# Designing a minibinder for TnsA

The target is the heteromeric transposase endonuclease subunit TnsA from Burkholderiales.

Target sequence: MTRRRYAFDEDRTQRFLAEGRGTGEGPSYRPWLQIQDVSSIGRSHRPYGIKTQREHHLLSDGEWKSFLRLEADAKVLDIWEQFPMDRLETFRLAHKLGIKHPITLDGTPYVMTLDFVVTTSIPRGPRLIPYTFKYSPALLSARDEELLVIARAFCEASGMRLRLIDEEFFDEPFILNYDFVRACDDISQFAFYQEVNAVAIMEALAREIALGSDDTMLRTCRVLAGTFETESSIVYQIAMHMVSRGVLRVDLSSPNGLERLPLSAYTAVFQDLRRTA

Starting binder: LLEIIMIMLKKLNSRQLKNVFTQVDAHYRMKADDDDDDDDDDDDDDDDDDDDEHLRFLKRLLKFIKKLIKENQ

Predicted complex (target, then binder):
Amino acid sequence: MTRRRYAFDEDRTQRFLAEGRGTGEGPSYRPWLQIQDVSSIGRSHRPYGIKTQREHHLLSDGEWKSFLRLEADAKVLDIWEQFPMDRLETFRLAHKLGIKHPITLDGTPYVMTLDFVVTTSIPRGPRLIPYTFKYSPALLSARDEELLVIARAFCEASGMRLRLIDEEFFDEPFILNYDFVRACDDISQFAFYQEVNAVAIMEALAREIALGSDDTMLRTCRVLAGTFETESSIVYQIAMHMVSRGVLRVDLSSPNGLERLPLSAYTAVFQDLRRTA
Amino acid sequence: LLEIIMIMLKKLNSRQLKNVFTQVDAHYRMKADDDDDDDDDDDDDDDDDDDDEHLRFLKRLLKFIKKLIKENQ
Repeated sequence: MTRRRYAFDEDRTQRFLAEGRGTGEGPSYRPWLQIQDVSSIGRSHRPYGIKTQREHHLLSDGEWKSFLRLEADAKVLDIWEQFPMDRLETFRLAHKLGIKHPITLDGTPYVMTLDFVVTTSIPRGPRLIPYTFKYSPALLSARDEELLVIARAFCEASGMRLRLIDEEFFDEPFILNYDFVRACDDISQFAFYQEVNAVAIMEALAREIALGSDDTMLRTCRVLAGTFETESSIVYQIAMHMVSRGVLRVDLSSPNGLERLPLSAYTAVFQDLRRTA
Repeated sequence: LLEIIMIMLKKLNSRQLKNVFTQVDAHYRMKADDDDDDDDDDDDDDDDDDDDEHLRFLKRLLKFIKKLIKENQ
């Protein structure tokens, strides 16, 4: 649960409700708090979500890294950051639990948020999984623990189980590798796209990976660049596009850069590569 | 040349800057991993400051683009 640094009054709460904050799904979801609503919080991030097809409002590095980890999960279908809980429900639950509910400057119930509510594909159909990120949760204040108890009770009443995540939810090699891979998810906007046969290059990459050479991805990109009369960096971006689309698999937690891995570290997944382009 | 590139980059929106960042970063990764040609003791002629200067240029460019992206947030 994210601490609020701004004075929040009932007029602002009503404005956010009237704007439809906390409603929508996929591209139309509007977070409760957005980057422009905060001025003294640490580093903020506005990544474009490749699954949600919208800009996300992430208010810290921890939220950004958690977002990347969630987006990379093949089972995740949608991500709602800064999700507002119904304040009448949290107020009732706090009273039942004997916990003082946060109030606005006007003495009305403050809207509490979950850092993420994530739609996850499971065999029985999509399921909502709520998350709250906390650095070093063993060091939470007594008040923070009380607020977490309210949030957990709200989730349970809604048929969900709140997951508390921390800095162990992600690792730095994964974040660095995935941040690059996801940037290659849509190569149609790159300058080279009109100048190369991406399908032919992807077929060549899949073929080389199937042969299982000990040559690195970097050396393979250099060879194919010669074959296709293009740049090795272009071949590499196409390979990372294939990783983003799930056509190639590789351990994204690899610490030394994906380009330095041997082709034997990659697995080609059989698919129609024309759909991947 | 660098000054012209910087002027052109300042005109780009956030999405365009991220696309350029990705392409430049890919170039850097392809150039920075030249270690496989060092160990064969071919190093006595062109150990080459040109490669180091190119990598420094790319690194400076990446840092500048990242700064512009940050300013647009």

All structures and binding effects here are model predictions, not experimental findings.

## The binder's second helix

Is the variant with arginine in place of Ala26, glutamine in place of Arg29 and asparagine in place of Asp34 predicted to bind less well? Yes, it is expected to bind far less well than the starting binder, our first parent. No reliable pose emerges. Arg29 and Asp34 formed salt bridges with the target's Glu259 and Arg222, which neutral amides cannot replace.

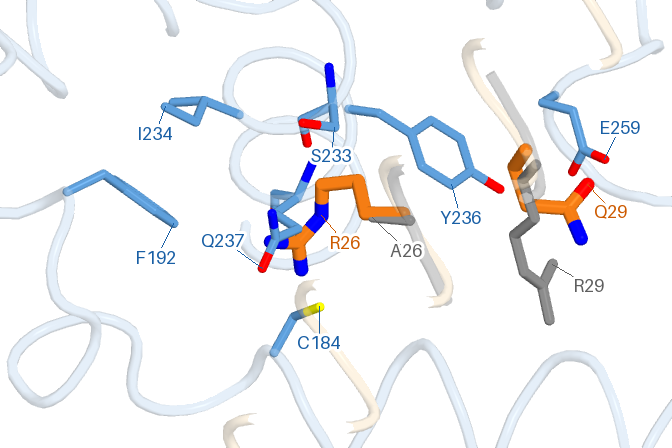
Arg26 and Gln29 overlaid on the parent's pose near target Tyr236 and Glu259, with old side chains gray, new ones orange and target residues blue. Only one of the repeated predictions is pictured each time, with dashes for its possible hydrogen bonds; a bond that most other predictions lack is treated as absent in the text.

Do arginine in place of Asp25 and leucine in place of Tyr28 reduce predicted affinity? No, they raise it, and this variant becomes the parent. Arg25 still lies against target Phe180 and pairs with Asp179, although Arg29 loses its salt bridge. Position 28 makes no lasting contact either way, so the charge reversal is the likelier cause.

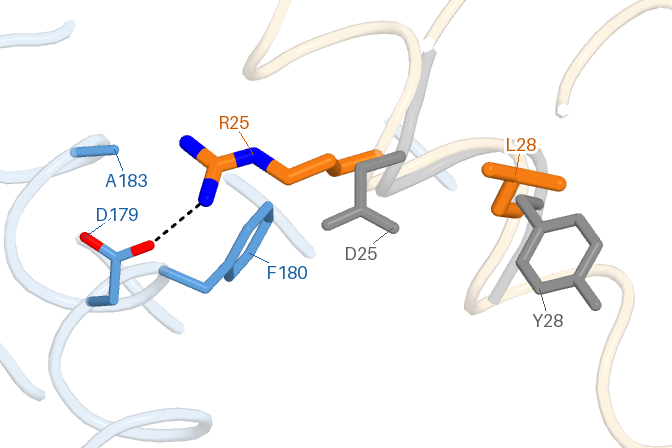
Arg25 and Leu28, with target Asp179 and Phe180.

How is binding affected by histidine in place of Gln23, tryptophan in place of Arg25 and glutamine in place of Asp34? Very negatively in the model, which finds no dependable pose. Gln23 only grazed the target, but giving up the salt bridges to target Asp179 and Arg222 could be costly.

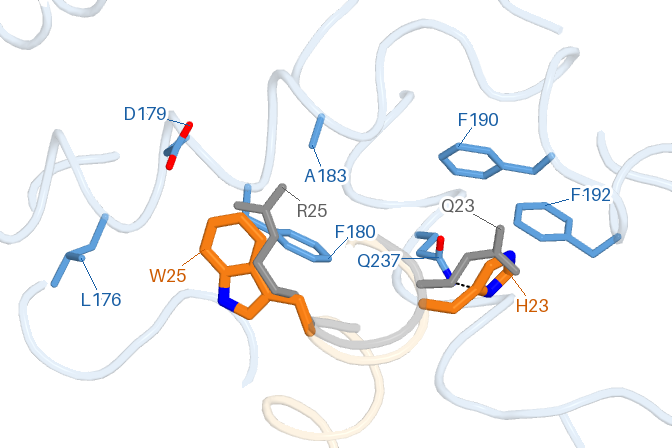
Trp25 and His23 near target Asp179, Phe180 and Phe190.

Is binding expected to weaken with histidine in place of Ala26 and phenylalanine in place of Met30? Yes, a large loss is predicted, with no trustworthy pose. Ala26 sat against target Phe180, Ser233 and Gln237, and Met30 against Leu218, Ser232, Ser233 and Tyr236. Either ring may fit poorly.

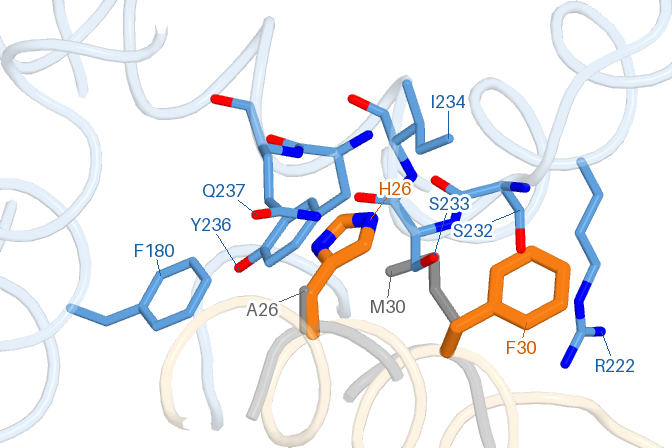
His26 and Phe30 overlaid on the parent's pose near target Phe180 and Tyr236.

Do phenylalanine in place of Arg25, tyrosine in place of His27 and glutamine in place of Asp33 reduce computed affinity? Yes, they reduce it. Phe25 touches target Phe180 but cannot pair with Asp179, and Tyr27 loosens the contact with Ser233. Gln33 trades contact with target Leu218 for a backbone hydrogen bond with Arg260, apparently too little compensation.

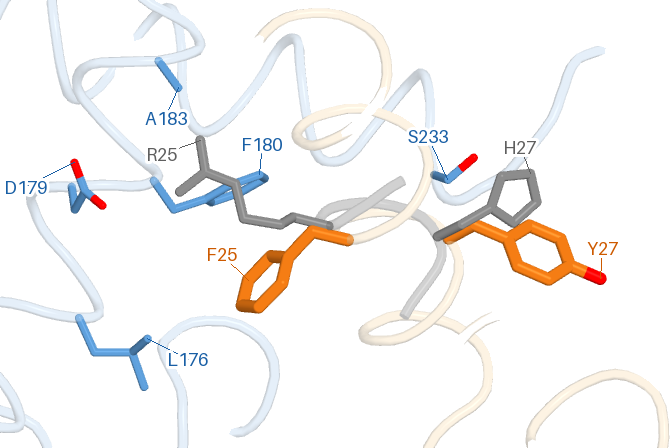
Phe25 and Tyr27 near target Asp179, Phe180 and Ser233.

## The second helix and the C-terminus

What happens to binding with phenylalanine in place of Met30 and leucine in place of Gln73? It is predicted to weaken greatly. Leu73 adds contacts with target Ile35 and Ser44. Phe30 keeps methionine's neighbours but loses the backbone hydrogen bond to target Arg222, perhaps because the rigid ring shifts the helix.

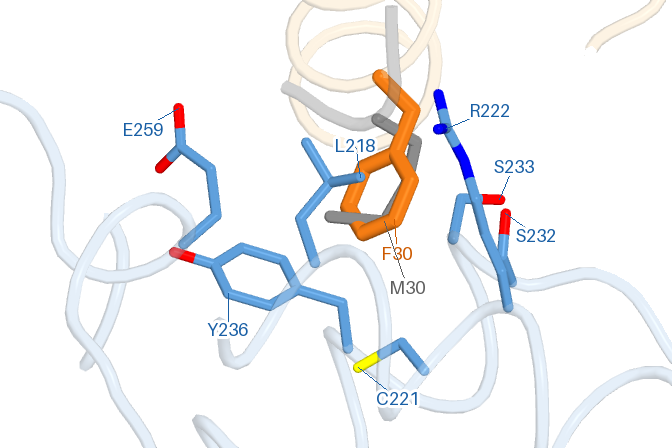
Phe30 among target Leu218, Arg222 and Tyr236.

Is the variant with serine in place of Lys18 and leucine in place of Gln73 predicted to bind less well? No, comparable binding is expected, and the parent stays. Ser18 drops a hydrogen bond to the backbone of target Arg46, while Leu73 gains Ile41 and Ser44. Leucine seems tolerated, which casts suspicion on Phe30 in the previous variant.

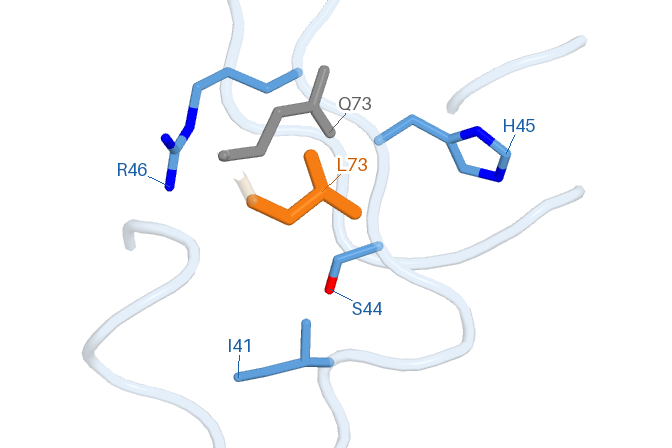
Leu73 beside target Ile41, Ser44 and Arg46.

Do tyrosine in place of Arg25 and phenylalanine in place of Met30 reduce predicted affinity? Yes, the model has it falling. Both rings touch the target, but the bonds to its Asp179 and Arg222 disappear. The contacts do not clearly explain why this loss is milder than with Phe30 and Leu73.

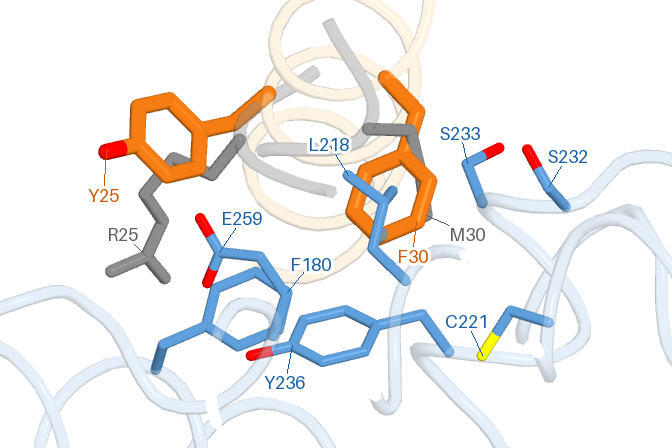
Tyr25 and Phe30 near target Phe180, Leu218 and Tyr236.

## Around the target's Phe180 and Arg46

How is binding affected by leucine in place of Arg25 and tyrosine in place of Ala26? It drops sharply in the prediction, leaving no credible pose. Leucine cannot pair with target Asp179, and tyrosine may be hard to accommodate beside Phe180.

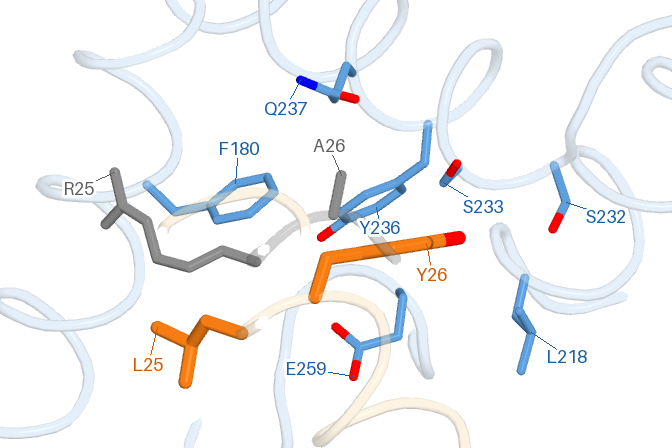
Leu25 and Tyr26 overlaid on the parent's pose near target Phe180 and Gln237.

Is binding expected to weaken with tyrosine in place of Ser14 and phenylalanine in place of Ala26? No, it is predicted to strengthen, and this variant becomes the parent. Where serine made no lasting contact, Tyr14 rests on target Arg46 and hydrogen-bonds to its backbone. Phe26 reaches beyond alanine's contacts to target Cys184, Tyr236 and Met240, a largely nonpolar pocket suited to its ring. Arg29 also regains its salt bridge. Either change, or both, could explain the gain.

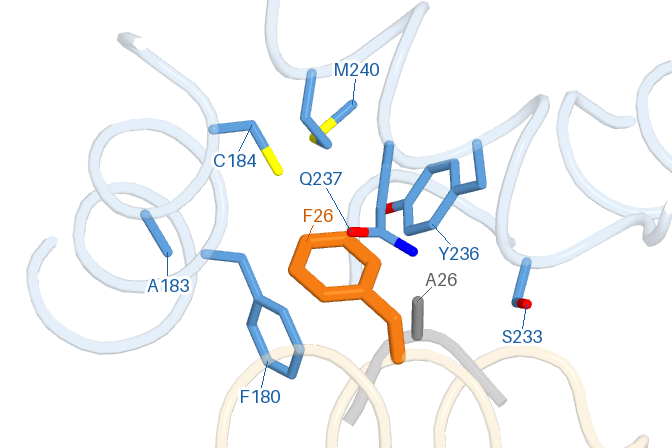
Phe26 among target Phe180, Cys184, Tyr236 and Met240.

Do isoleucine in place of Arg25, alanine in place of Met30 and arginine in place of Gln73 reduce modelled affinity? Yes, greatly, and no pose is convincing. The changes remove the charge facing target Asp179, most of the side chain against Leu218 and Tyr236, and the amide at a position that hydrogen-bonded to Ser44. Their effects cannot be separated.

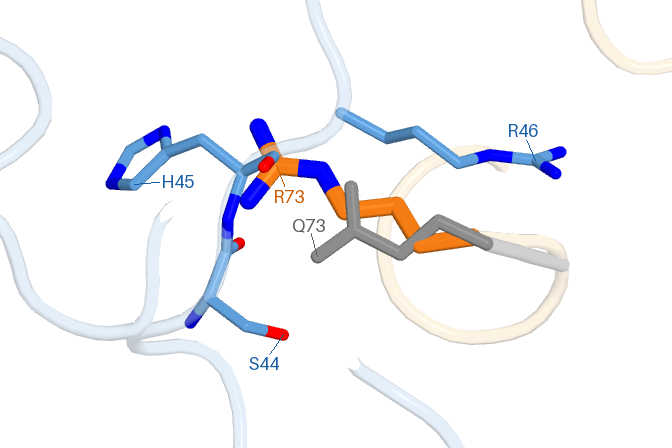
Arg73 overlaid on the parent's pose near target Ser44, His45 and Arg46.

## The charged rim and central pockets

What happens to binding with lysine in place of His27, glutamate in place of Asp37 and leucine in place of Gln73? It is predicted to improve, making this variant the parent. Lys27 exchanges contact with target Ser233 for a salt bridge to Glu231, and Glu37, longer than aspartate, reaches Arg219. Leu73 swaps hydrogen bonds with target Ser44 for packing against Ile35, Ile41 and Ser44. Since leucine brought no net gain earlier, the new charge pairs may matter more.

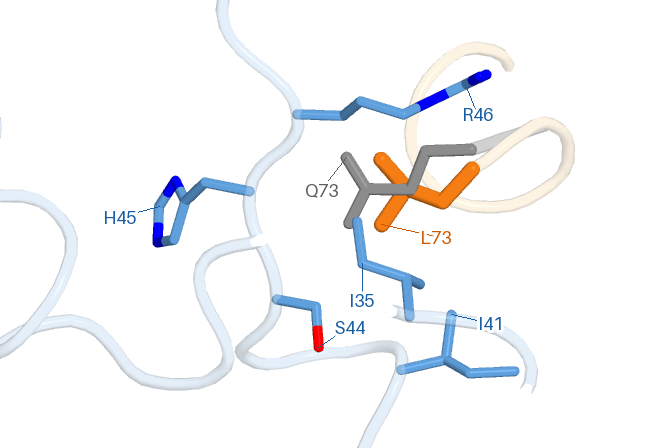
Leu73 beside target Ile35, Ile41 and Ser44.

Is the variant with histidine in place of Arg29 and tyrosine in place of Met30 predicted to bind less well? Yes, it is expected to bind far less well, with no reliable pose. Short, mostly neutral histidine is a poor substitute in the salt bridge to target Glu259, and tyrosine may fit badly where flexible methionine met Leu218 and Tyr236.

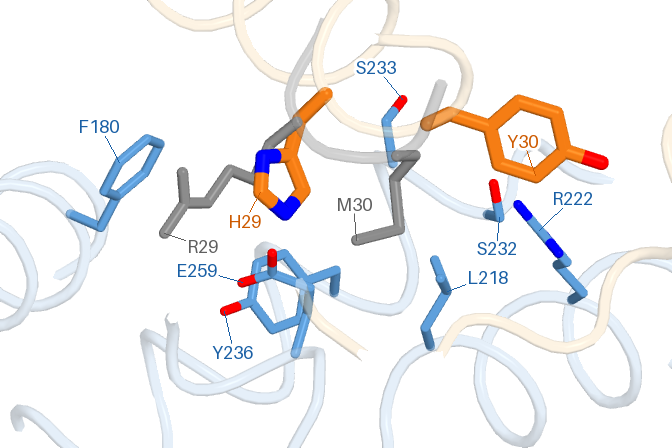
His29 and Tyr30 overlaid on the parent's pose near target Tyr236 and Glu259.

Do alanine in place of Asp33 and glutamate in place of Asp36 reduce predicted affinity? No, it barely moves, and the parent stays. Ala33 touches target Leu218 and Glu36 pairs with Arg260, where the aspartates did little. Losing the hydrogen bonds from Gln23 to target Gln237 and from Met30 to Arg222 may offset this.

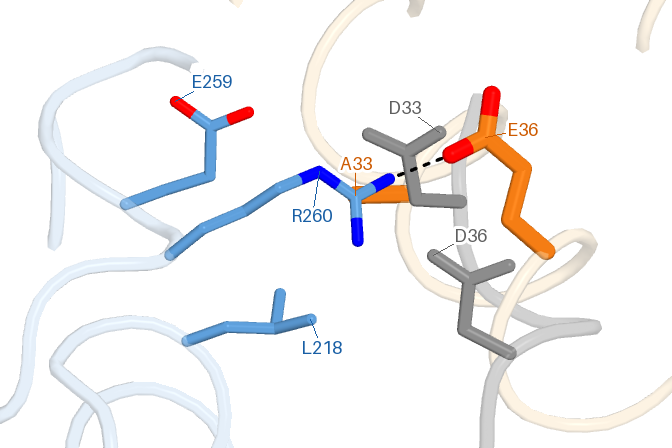
Ala33 and Glu36 near target Leu218 and Arg260.

How is binding affected by glutamine in place of Tyr14, tyrosine in place of Phe26 and leucine in place of Asp36? Very negatively in the model, with no dependable pose. Asp36 had no lasting partner, but the ring on target Arg46 is gone, and Tyr26's hydroxyl may not suit the nonpolar pocket.

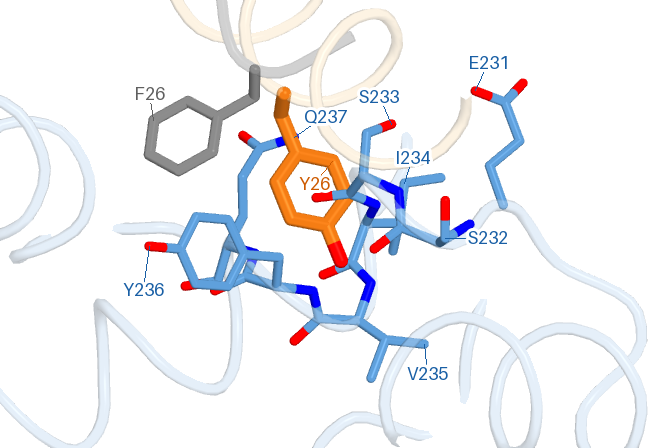
Tyr26 overlaid on the parent's pose near target Ser233, Tyr236 and Gln237.

Is binding expected to weaken with glutamate in place of Phe26, methionine in place of Asp36 and valine in place of Lys70? Yes, a steep drop is predicted, and no trustworthy pose remains. Burying a charge between target Phe180 and Met240 is probably costly, though the change at Lys70, which hydrogen-bonded to the backbone of target Ser44, may contribute.

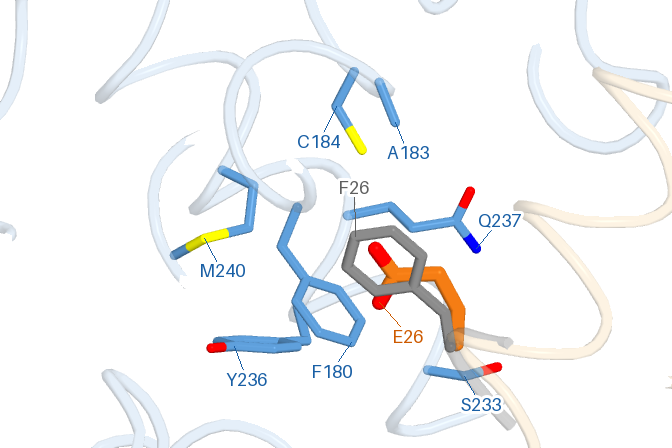
Glu26 overlaid on the parent's pose among target Phe180, Tyr236 and Met240.

## What the predictions favor

The best design carries Tyr14, Arg25, Phe26, Lys27, Leu28, Glu37 and Leu73. It is predicted to bind far better than the starting binder, with a confidently modelled interface.

Final binder: LLEIIMIMLKKLNYRQLKNVFTQVRFKLRMKADDDDEDDDDDDDDDDDDDDDEHLRFLKRLLKFIKKLIKENL

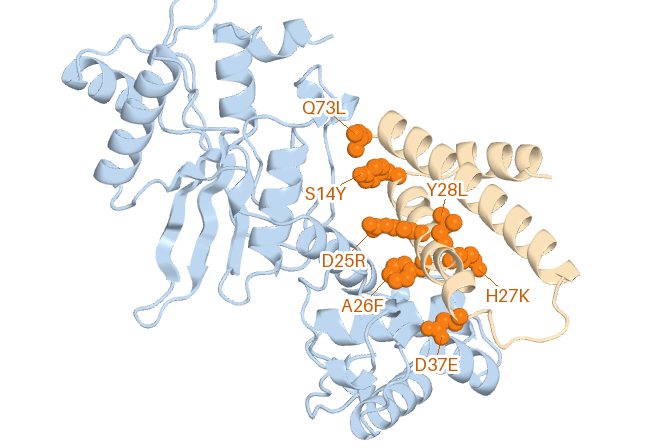
The final complex, with the target pale blue, the binder pale orange and changed side chains as orange spheres.

The predictions favor a nonpolar centre on the binder's second helix: phenylalanine at 26 against target Phe180, Cys184, Tyr236 and Met240, and flexible methionine at 30 against Leu218 and Tyr236. Around it they favor complementary charges, with binder Arg25, Lys27 and Arg29 facing target Asp179, Glu231 and Glu259, and binder Asp34 and Glu37 facing target Arg222 and Arg219. Farther out, the binder's Asn19, Thr22 and Gln23 cover target Phe190, its Tyr14 rests on Arg46, and its Leu73 meets Ile35 and Ile41.

They argue against uncharged residues at binder positions 25, 29 and 34, polar or charged groups at 26, and rings or alanine at 30. Every variant combined changes, so these preferences are inferences, best supported where the pattern recurs at 25, 26 and 30.